# Mutating a nanobody against a CBS domain-containing protein

The target was a CBS domain-containing protein from a Myxococcales bacterium: MASVRDFMQAELTILSPSEDVLGAMREMIDAKISGAPVVDDHGNLVGILTQRDCLTVAFQTSYHGERAGTVRDHMSFPVETVSPSLSLAEVLEKFLRSPYRRFPVVLENQLVGQISRRDVLRAVLEMA

The starting nanobody, numbered sequentially along its chain: QVQLQESGGGLVQPGGSLRLSCAASGDISNIIATGWYRQAPGHQRELVAVKYNKEGTNYTESVKGRFTISRDNARKMVYLQMNSLKPEDTAVYYCNAVAVLRRGHRLSLYDYWGQGTQVTVSS

Predicted complex (target, then binder):
Amino acid sequence: MASVRDFMQAELTILSPSEDVLGAMREMIDAKISGAPVVDDHGNLVGILTQRDCLTVAFQTSYHGERAGTVRDHMSFPVETVSPSLSLAEVLEKFLRSPYRRFPVVLENQLVGQISRRDVLRAVLEMA
Amino acid sequence: QVQLQESGGGLVQPGGSLRLSCAASGDISNIIATGWYRQAPGHQRELVAVKYNKEGTNYTESVKGRFTISRDNARKMVYLQMNSLKPEDTAVYYCNAVAVLRRGHRLSLYDYWGQGTQVTVSS
């Protein structure tokens, strides 16, 4: 049975909760990604910083003169996740019930990958 | 940094059993998964079984019910018990360990591989 581990993205851009959010925004732009998992010093997933979060930061700093702050100040949490051992059928069902385009893949609170709707669709086509 | 060495392969008749062993050495602190892959002549390497640290285990469909992966963390050993062997199980079997690497803004997985051990099932 195919599992999330088989099809997930295992090379990711990650952010620290304590880093400057403008610097993190630059990392996301350079990496051409719309969202990045936020990982503490122990590898635990603590949040996600999204493109929408970054737009809010830009509005606040440009039009209200506020300090940008840290990734923790702006990240989304809690984050819905999946296990690397979850079956393809189970993660497909989870996407159908969810508005999210991707899930971080977590083992024992440690981030190990990310799976998107596109990854699941690719896996279905490869199995057909 | 992690080295894997397989043993236990050999020649066996259909219906027979073998137990493969994999000894790990080095720093295994970053290892999140251990497993077995196999490669038959003319085929790509394929997953046989994988065991995640806490509880997760996955098997390729063709070996479910016949093969069992297990691990002895104290001895840094991974095992594959292969029962009811068939000629289509003939392959070189590789031990695999997967590490999580984090550096700066990058997270990636790295695969360690053993040298392989031949399993041949023939009448």

All structures and effects on binding below were predicted by computer rather than measured.

1. The first candidate had serine in place of Tyr52, threonine in place of Asn53, and asparagine in place of both Arg102 and Ser108. Introduced into the binder, these were predicted to impair binding severely. Tyr52, in CDR2, had rested against the target's Arg5, Pro84, Ser85 and Leu107, whereas the small serine reached only Glu108. In CDR3, Asn102 kept the target's Ile14 but lost Gly43, and Asn108 still lay against Glu11. Losing the broad aromatic ring was the likeliest cause, though it was not tested alone.

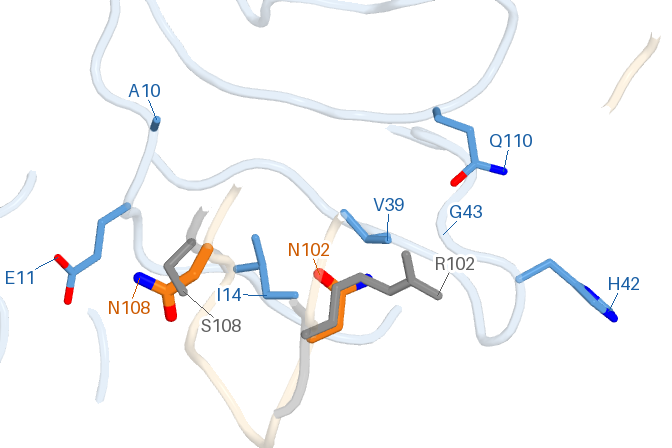
Asparagine in place of Arg102 and Ser108 near the target's Glu11, Ile14 and Gly43, with old side chains gray, new ones orange and target residues blue. Throughout, dashed lines are the polar contacts of just the one model drawn; some don't hold up in repeat predictions, and the text doesn't count them.

2. With serine in place of Asn30, lysine in place of His105 and threonine in place of Arg106, predicted affinity went down. Lys105 in CDR3 kept the backbone hydrogen bond to the target's Ile14, lost contact with Leu15, and formed salt bridges with Glu19 and Glu27. Its neighbor, position 106, traded a salt bridge with the target's Glu11 for simple packing. Position 30, in CDR1, had no lasting contact either way. These mixed changes did not reveal which mutation hurt.

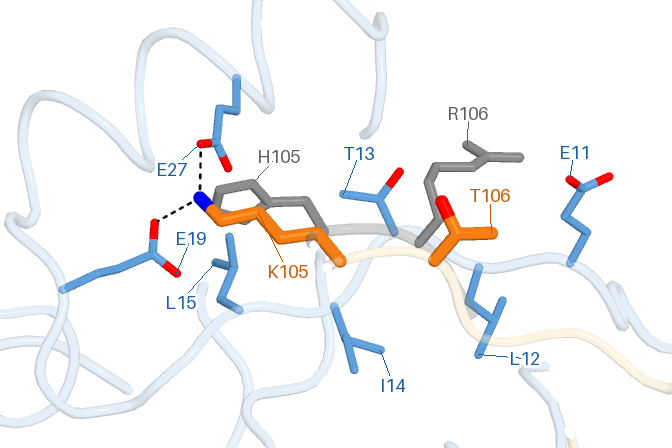
Lysine in place of His105 and threonine in place of Arg106, with the target's Glu11, Ile14, Glu19 and Glu27.

3. Against the running best, still the starting design, threonine in place of Ile28, glycine in place of Lys54, lysine in place of His105 and lysine in place of Tyr110 were predicted to make a better binder. Lys105 again bridged the target's Glu19 and Glu27, a plausible source of the gain because lysine holds a positive charge more reliably than histidine. Gly54 gave up a hydrogen bond to the target's Glu108, but the binder's adjacent Glu55 now bonded to the target's Ser83 and Ser85. Positions 28 and 110 made no stable contacts. All four mutations were carried forward.

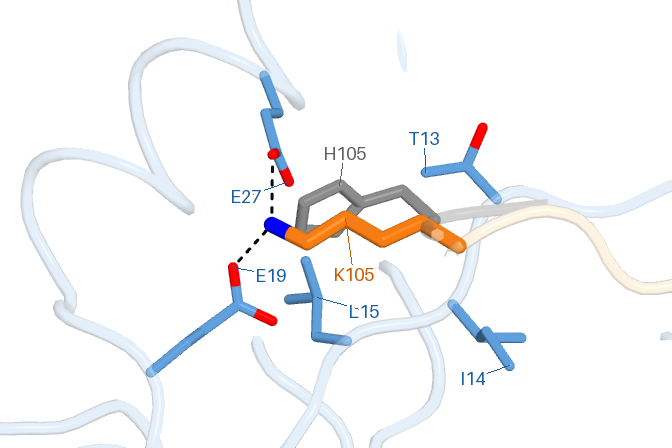
Lysine in place of His105 beside the target's Ile14, Leu15, Glu19 and Glu27.

4. As a variant of the new running best, the candidate with threonine in place of Glu55, lysine in place of Arg102, arginine in place of Lys105 and methionine in place of Ser108 was a much weaker binder in the prediction. Thr55 lost both bonds to the target's serines, probably being too short to reach. Arg105 kept the salt bridge to the target's Glu19 but not to Glu27, and Lys102 dropped a hydrogen bond to the backbone of Asp40. Met108 merely preserved packing against the target's Glu11.

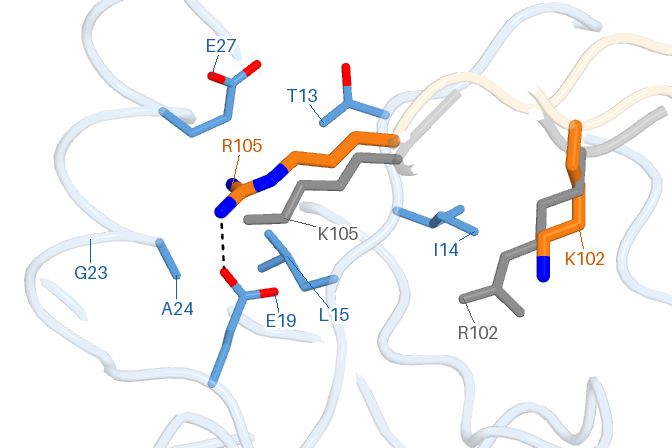
Arginine in place of Lys105 and lysine in place of Arg102, with the target's Ile14, Glu19 and Glu27.

5. In the variant with serine in place of Asn30, valine in place of Thr34 and threonine in place of Arg106, the modelled hold on the target was weaker. Thr106 again replaced the salt bridge to the target's Glu11 with packing, while neither CDR1 position engaged the target. Ser30 and Thr106 had also appeared together in candidate 2, so their effects could not be separated.

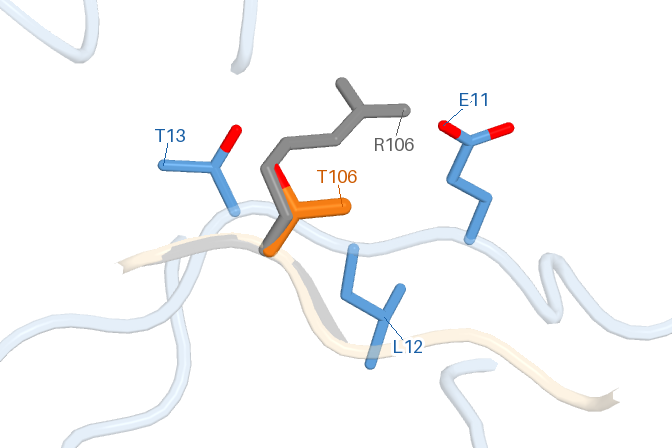
Threonine in place of Arg106 beside the target's Glu11, Leu12 and Thr13.

6. Introducing tyrosine in place of Glu55, histidine in place of Lys105, arginine in place of Leu107 and tryptophan in place of Ser108 was predicted to damage binding badly. The binder could not be placed reliably, so only the old contacts offered clues. Its Leu107 had nestled against the target's Ile14, Leu111 and Val112, a hydrophobic patch that would be expected to suit a charged arginine poorly. The side chains bonding to the target's serine and glutamate pairs had also been replaced.

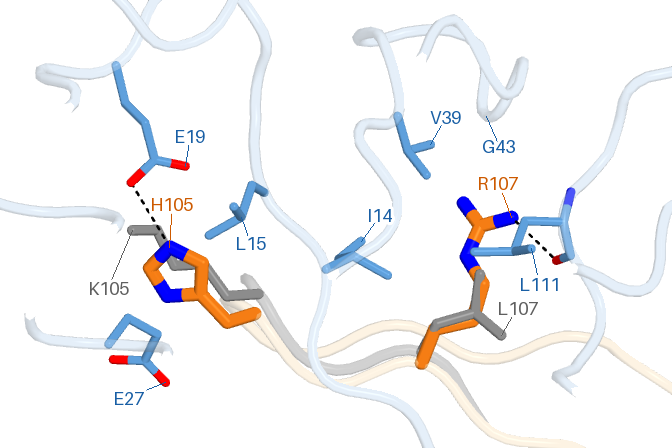
Arginine in place of Leu107 and histidine in place of Lys105, with the target's Ile14, Glu19, Glu27 and Leu111.

7. With glutamine in place of Tyr52, threonine in place of Asn53 and glycine in place of Arg106, computed affinity fell sharply. Again no trustworthy bound arrangement emerged. Glutamine lacks the flat ring that had covered the target's Pro84 and Leu107, and glycine, besides removing the salt bridge to Glu11, may have loosened CDR3.

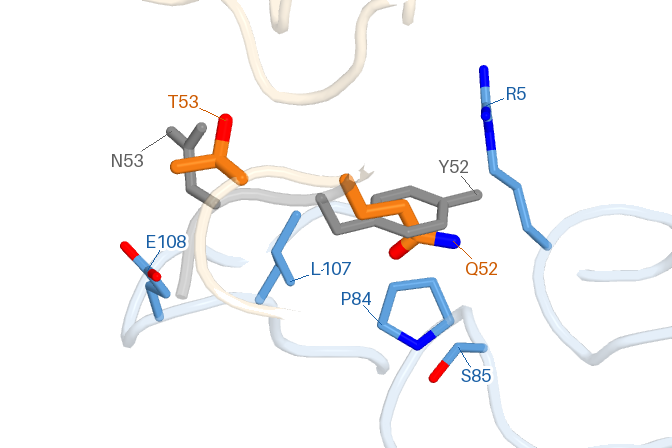
Glutamine in place of Tyr52 and threonine in place of Asn53, with the target's Arg5, Pro84, Ser85 and Leu107.

8. Against the running best, lysine in place of Glu55, tyrosine in place of Val100 and serine in place of Leu109 were predicted to leave a far poorer binder. Reversing the charge at position 55 erased its contacts. In CDR3, Tyr100 gained a hydrogen bond to the target's Gln110, and Ser109 gained one to the backbone of Val112 while giving up packing against Arg5 and Ala10. The binder's Tyr52 also lost the target's Arg5 and Pro84. The new bonds apparently could not repay these losses.

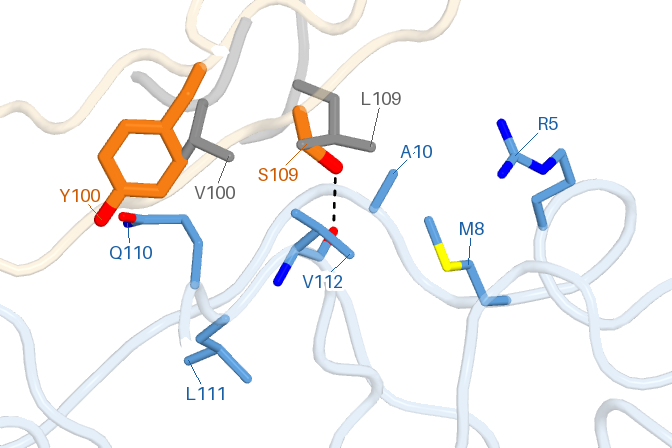
Serine in place of Leu109 and tyrosine in place of Val100, with the target's Arg5, Ala10, Gln110 and Val112.

9. The candidate with proline in place of Gly56, leucine in place of Asn58 and threonine in place of Arg106 was predicted to be a stronger binder than the running best. In CDR2, Leu58 packed against the target's Ser85, which asparagine had only grazed. Pro56 made no regular contact but may have stiffened the loop. Thr106 once more lost the salt bridge to the target's Glu11, so that bridge was dispensable in this setting. All three mutations joined the running best.

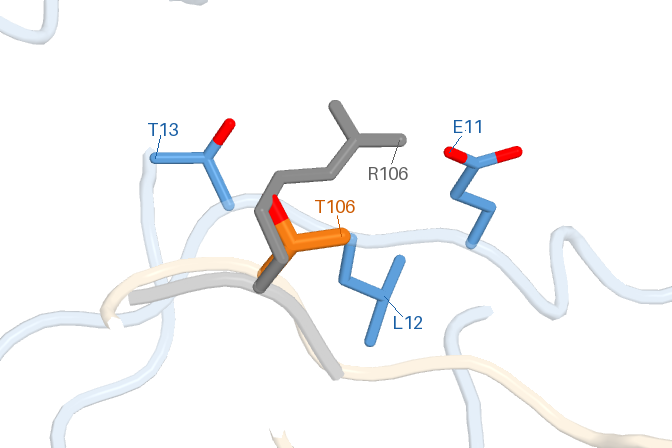
Threonine in place of Arg106, shown with the target's Glu11, Leu12 and Thr13.

10. In the variant with valine in place of Thr34, proline in place of Thr57 and isoleucine in place of Arg102, the predicted hold on the target was stronger. Ile102 gave up the hydrogen bond to the target's Asp40 backbone but stayed against Ile14, a natural partner for a hydrophobic side chain. Val34 and Pro57 had no persistent contacts, although a second proline could have steadied CDR2 further. No new contact explained the gain. All three were kept.

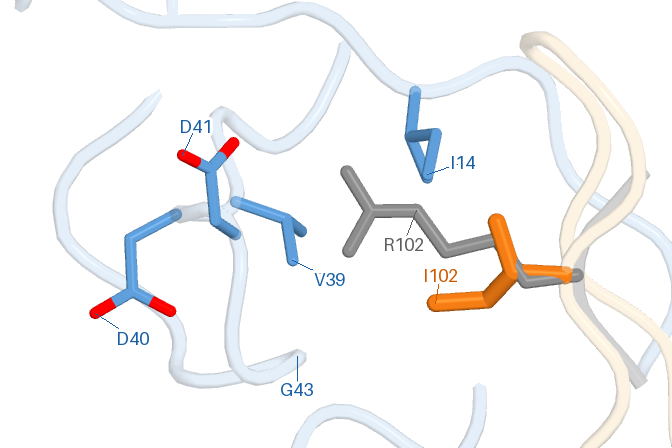
Isoleucine in place of Arg102 near the target's Ile14, Asp40 and Gly43.

11. Introduced into this binder, asparagine in place of Glu55, methionine in place of Leu109 and arginine in place of Asp111 greatly impaired predicted binding. Asp111 in CDR3 had formed a salt bridge with the target's Arg5. Arginine reached that residue's backbone instead, bringing like charges close together. Asn55 lost the bonds to the target's serines, and Met109's added contact with Met8 evidently did not compensate.

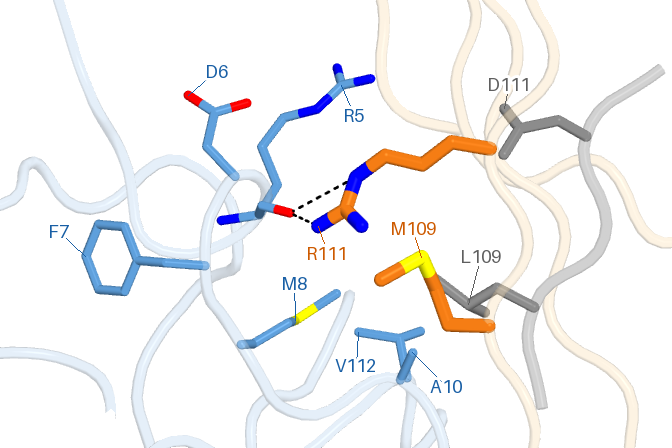
Methionine in place of Leu109 and arginine in place of Asp111, with the target's Arg5, Asp6, Met8 and Ala10.

12. With leucine in place of Tyr52, phenylalanine in place of Val100 and serine in place of Thr106, predicted affinity dropped steeply. Leu52 retained the target's Pro84 and Leu107 but not Arg5 or Ser85, suggesting that hydrophobicity without tyrosine's reach was insufficient. Phe100 lay against the target's Gln110 rather than Val112, and Ser106 only brushed Glu11. The binder's Asp111 also lost its salt bridge.

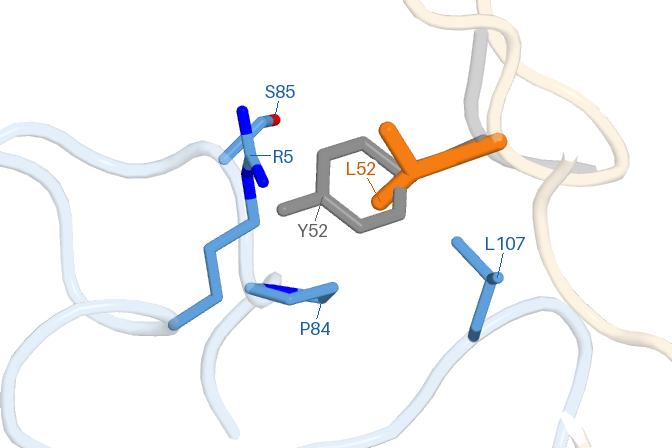
Leucine in place of Tyr52, with the target's Arg5, Pro84, Ser85 and Leu107.

13. Against the running best, valine in place of Tyr52, isoleucine in place of Thr106 and methionine in place of Leu109 were predicted to give a much poorer binder. The pose was too uncertain for contacts to be read. Valine is far too small to span the surface tyrosine had covered, which made it the leading suspect, though the two CDR3 mutations could have contributed.

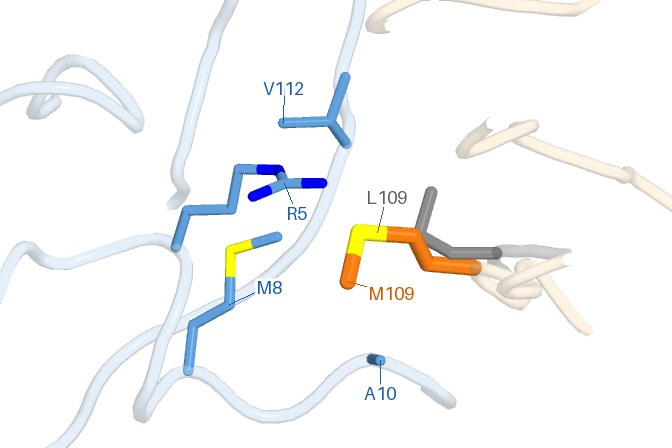
Methionine in place of Leu109, with the target's Arg5, Met8, Ala10 and Val112.

14. The candidate with tryptophan in place of Ile32, leucine in place of Ile102, isoleucine in place of Thr106 and valine in place of Leu107 was a weaker predicted binder than the running best. Trp32 in CDR1 added contacts with the target's Arg5 and Pro84, and Ile106 added Thr13. However, the shorter Val107 no longer reached the target's Leu111 or Val112, Leu102 scarcely met Ile14, and the binder's Leu109 lost its backbone bond to Ala10. Looser CDR3 packing probably outweighed the additions.

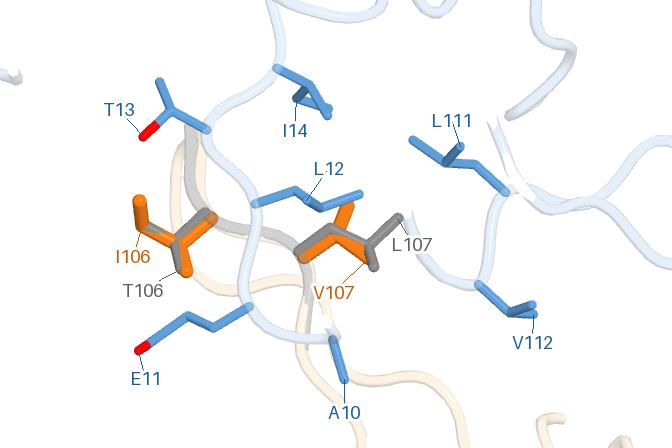
Valine in place of Leu107 and isoleucine in place of Thr106, with the target's Glu11, Ile14, Leu111 and Val112.

15. In the variant with tyrosine in place of Asn53, leucine in place of Ile102 and phenylalanine in place of Lys105, the computed hold on the target was much weaker. Phe105 kept the backbone bond to the target's Ile14 but, being uncharged, formed neither salt bridge to Glu19 and Glu27, probably the main cost. Leu102 again made only glancing contact, while Tyr53 gained packing against the target's Glu108.

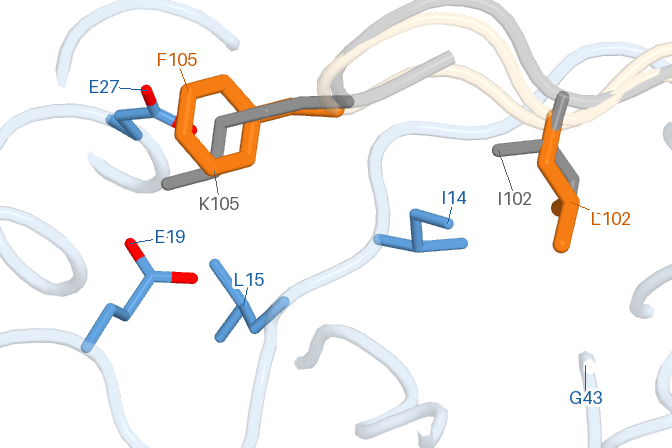
Phenylalanine in place of Lys105 and leucine in place of Ile102, with the target's Ile14, Glu19 and Glu27.

16. Introducing glycine in place of Asn30, leucine in place of Val100, threonine in place of Ser108 and asparagine in place of Leu109 was predicted to impair binding. The contacts did not explain why. Existing ones survived, Leu100 added the target's Gln110, Asn109 added a hydrogen bond to the backbone of Val112, and position 30 still stood clear of the interface.

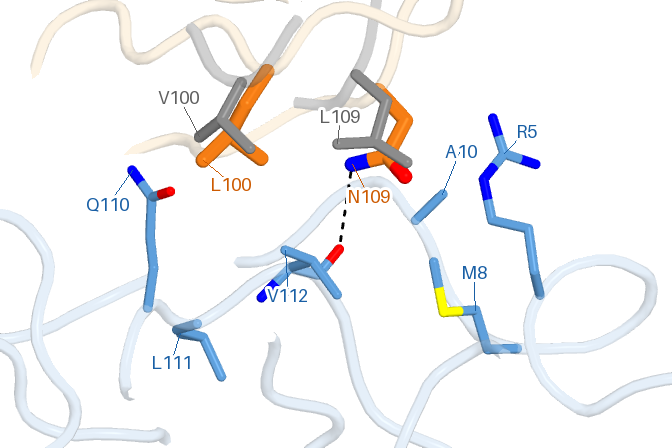
Asparagine in place of Leu109 and leucine in place of Val100, with the target's Ala10, Gln110 and Val112.

The best design overall was candidate 10, which combined its own mutations with those of candidates 3 and 9. It had a confidently modelled interface and was predicted to bind far better than the starting nanobody.

Its sequence: QVQLQESGGGLVQPGGSLRLSCAASGDTSNIIAVGWYRQAPGHQRELVAVKYNGEPPLYTESVKGRFTISRDNARKMVYLQMNSLKPEDTAVYYCNAVAVLIRGKTLSLKDYWGQGTQVTVSS

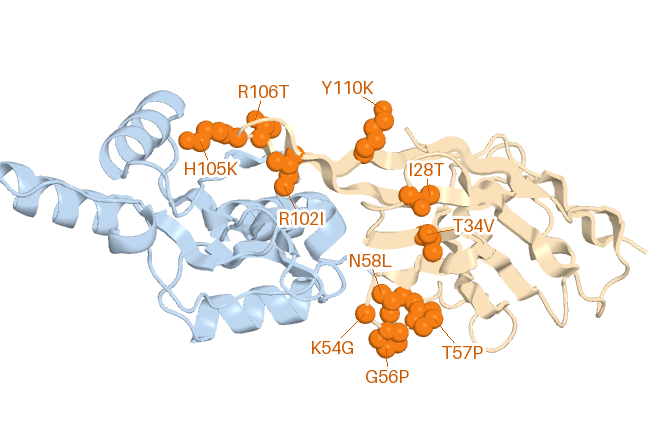
The final complex, with the target pale blue, the binder pale orange and side chains that differ from the start as orange spheres.

Because mutations always came in groups, preferences at single positions remain inferences. The predictions favored a CDR3 running along the target, with binder positions 105, 107 and 109 making backbone hydrogen bonds to Ile14, Leu12 and Ala10. They favored leucine at binder position 107 for the hydrophobic patch, supported by Ile32, Val100, Ile102 and Leu109. Charge complementarity came from the binder's Lys105, between the target's Glu19 and Glu27, and its Asp111, opposite Arg5. Against the target's Glu11, the small polar Thr106 and Ser108 sufficed. In CDR2, the predictions favored the large ring of Tyr52 and the long, hydrogen-bonding Glu55, and the prolines at 56 and 57 each arrived with an improvement.

They disfavored replacing the binder's Tyr52 or Glu55, removing the charge at 105, reversing it at 111, shortening or charging 107, and enlarging 100. Every candidate that changed Asn30 or Leu109 also fared worse, without a consistent explanation in the contacts. Extra contacts elsewhere never rescued the predicted binding of a candidate that disturbed these positions.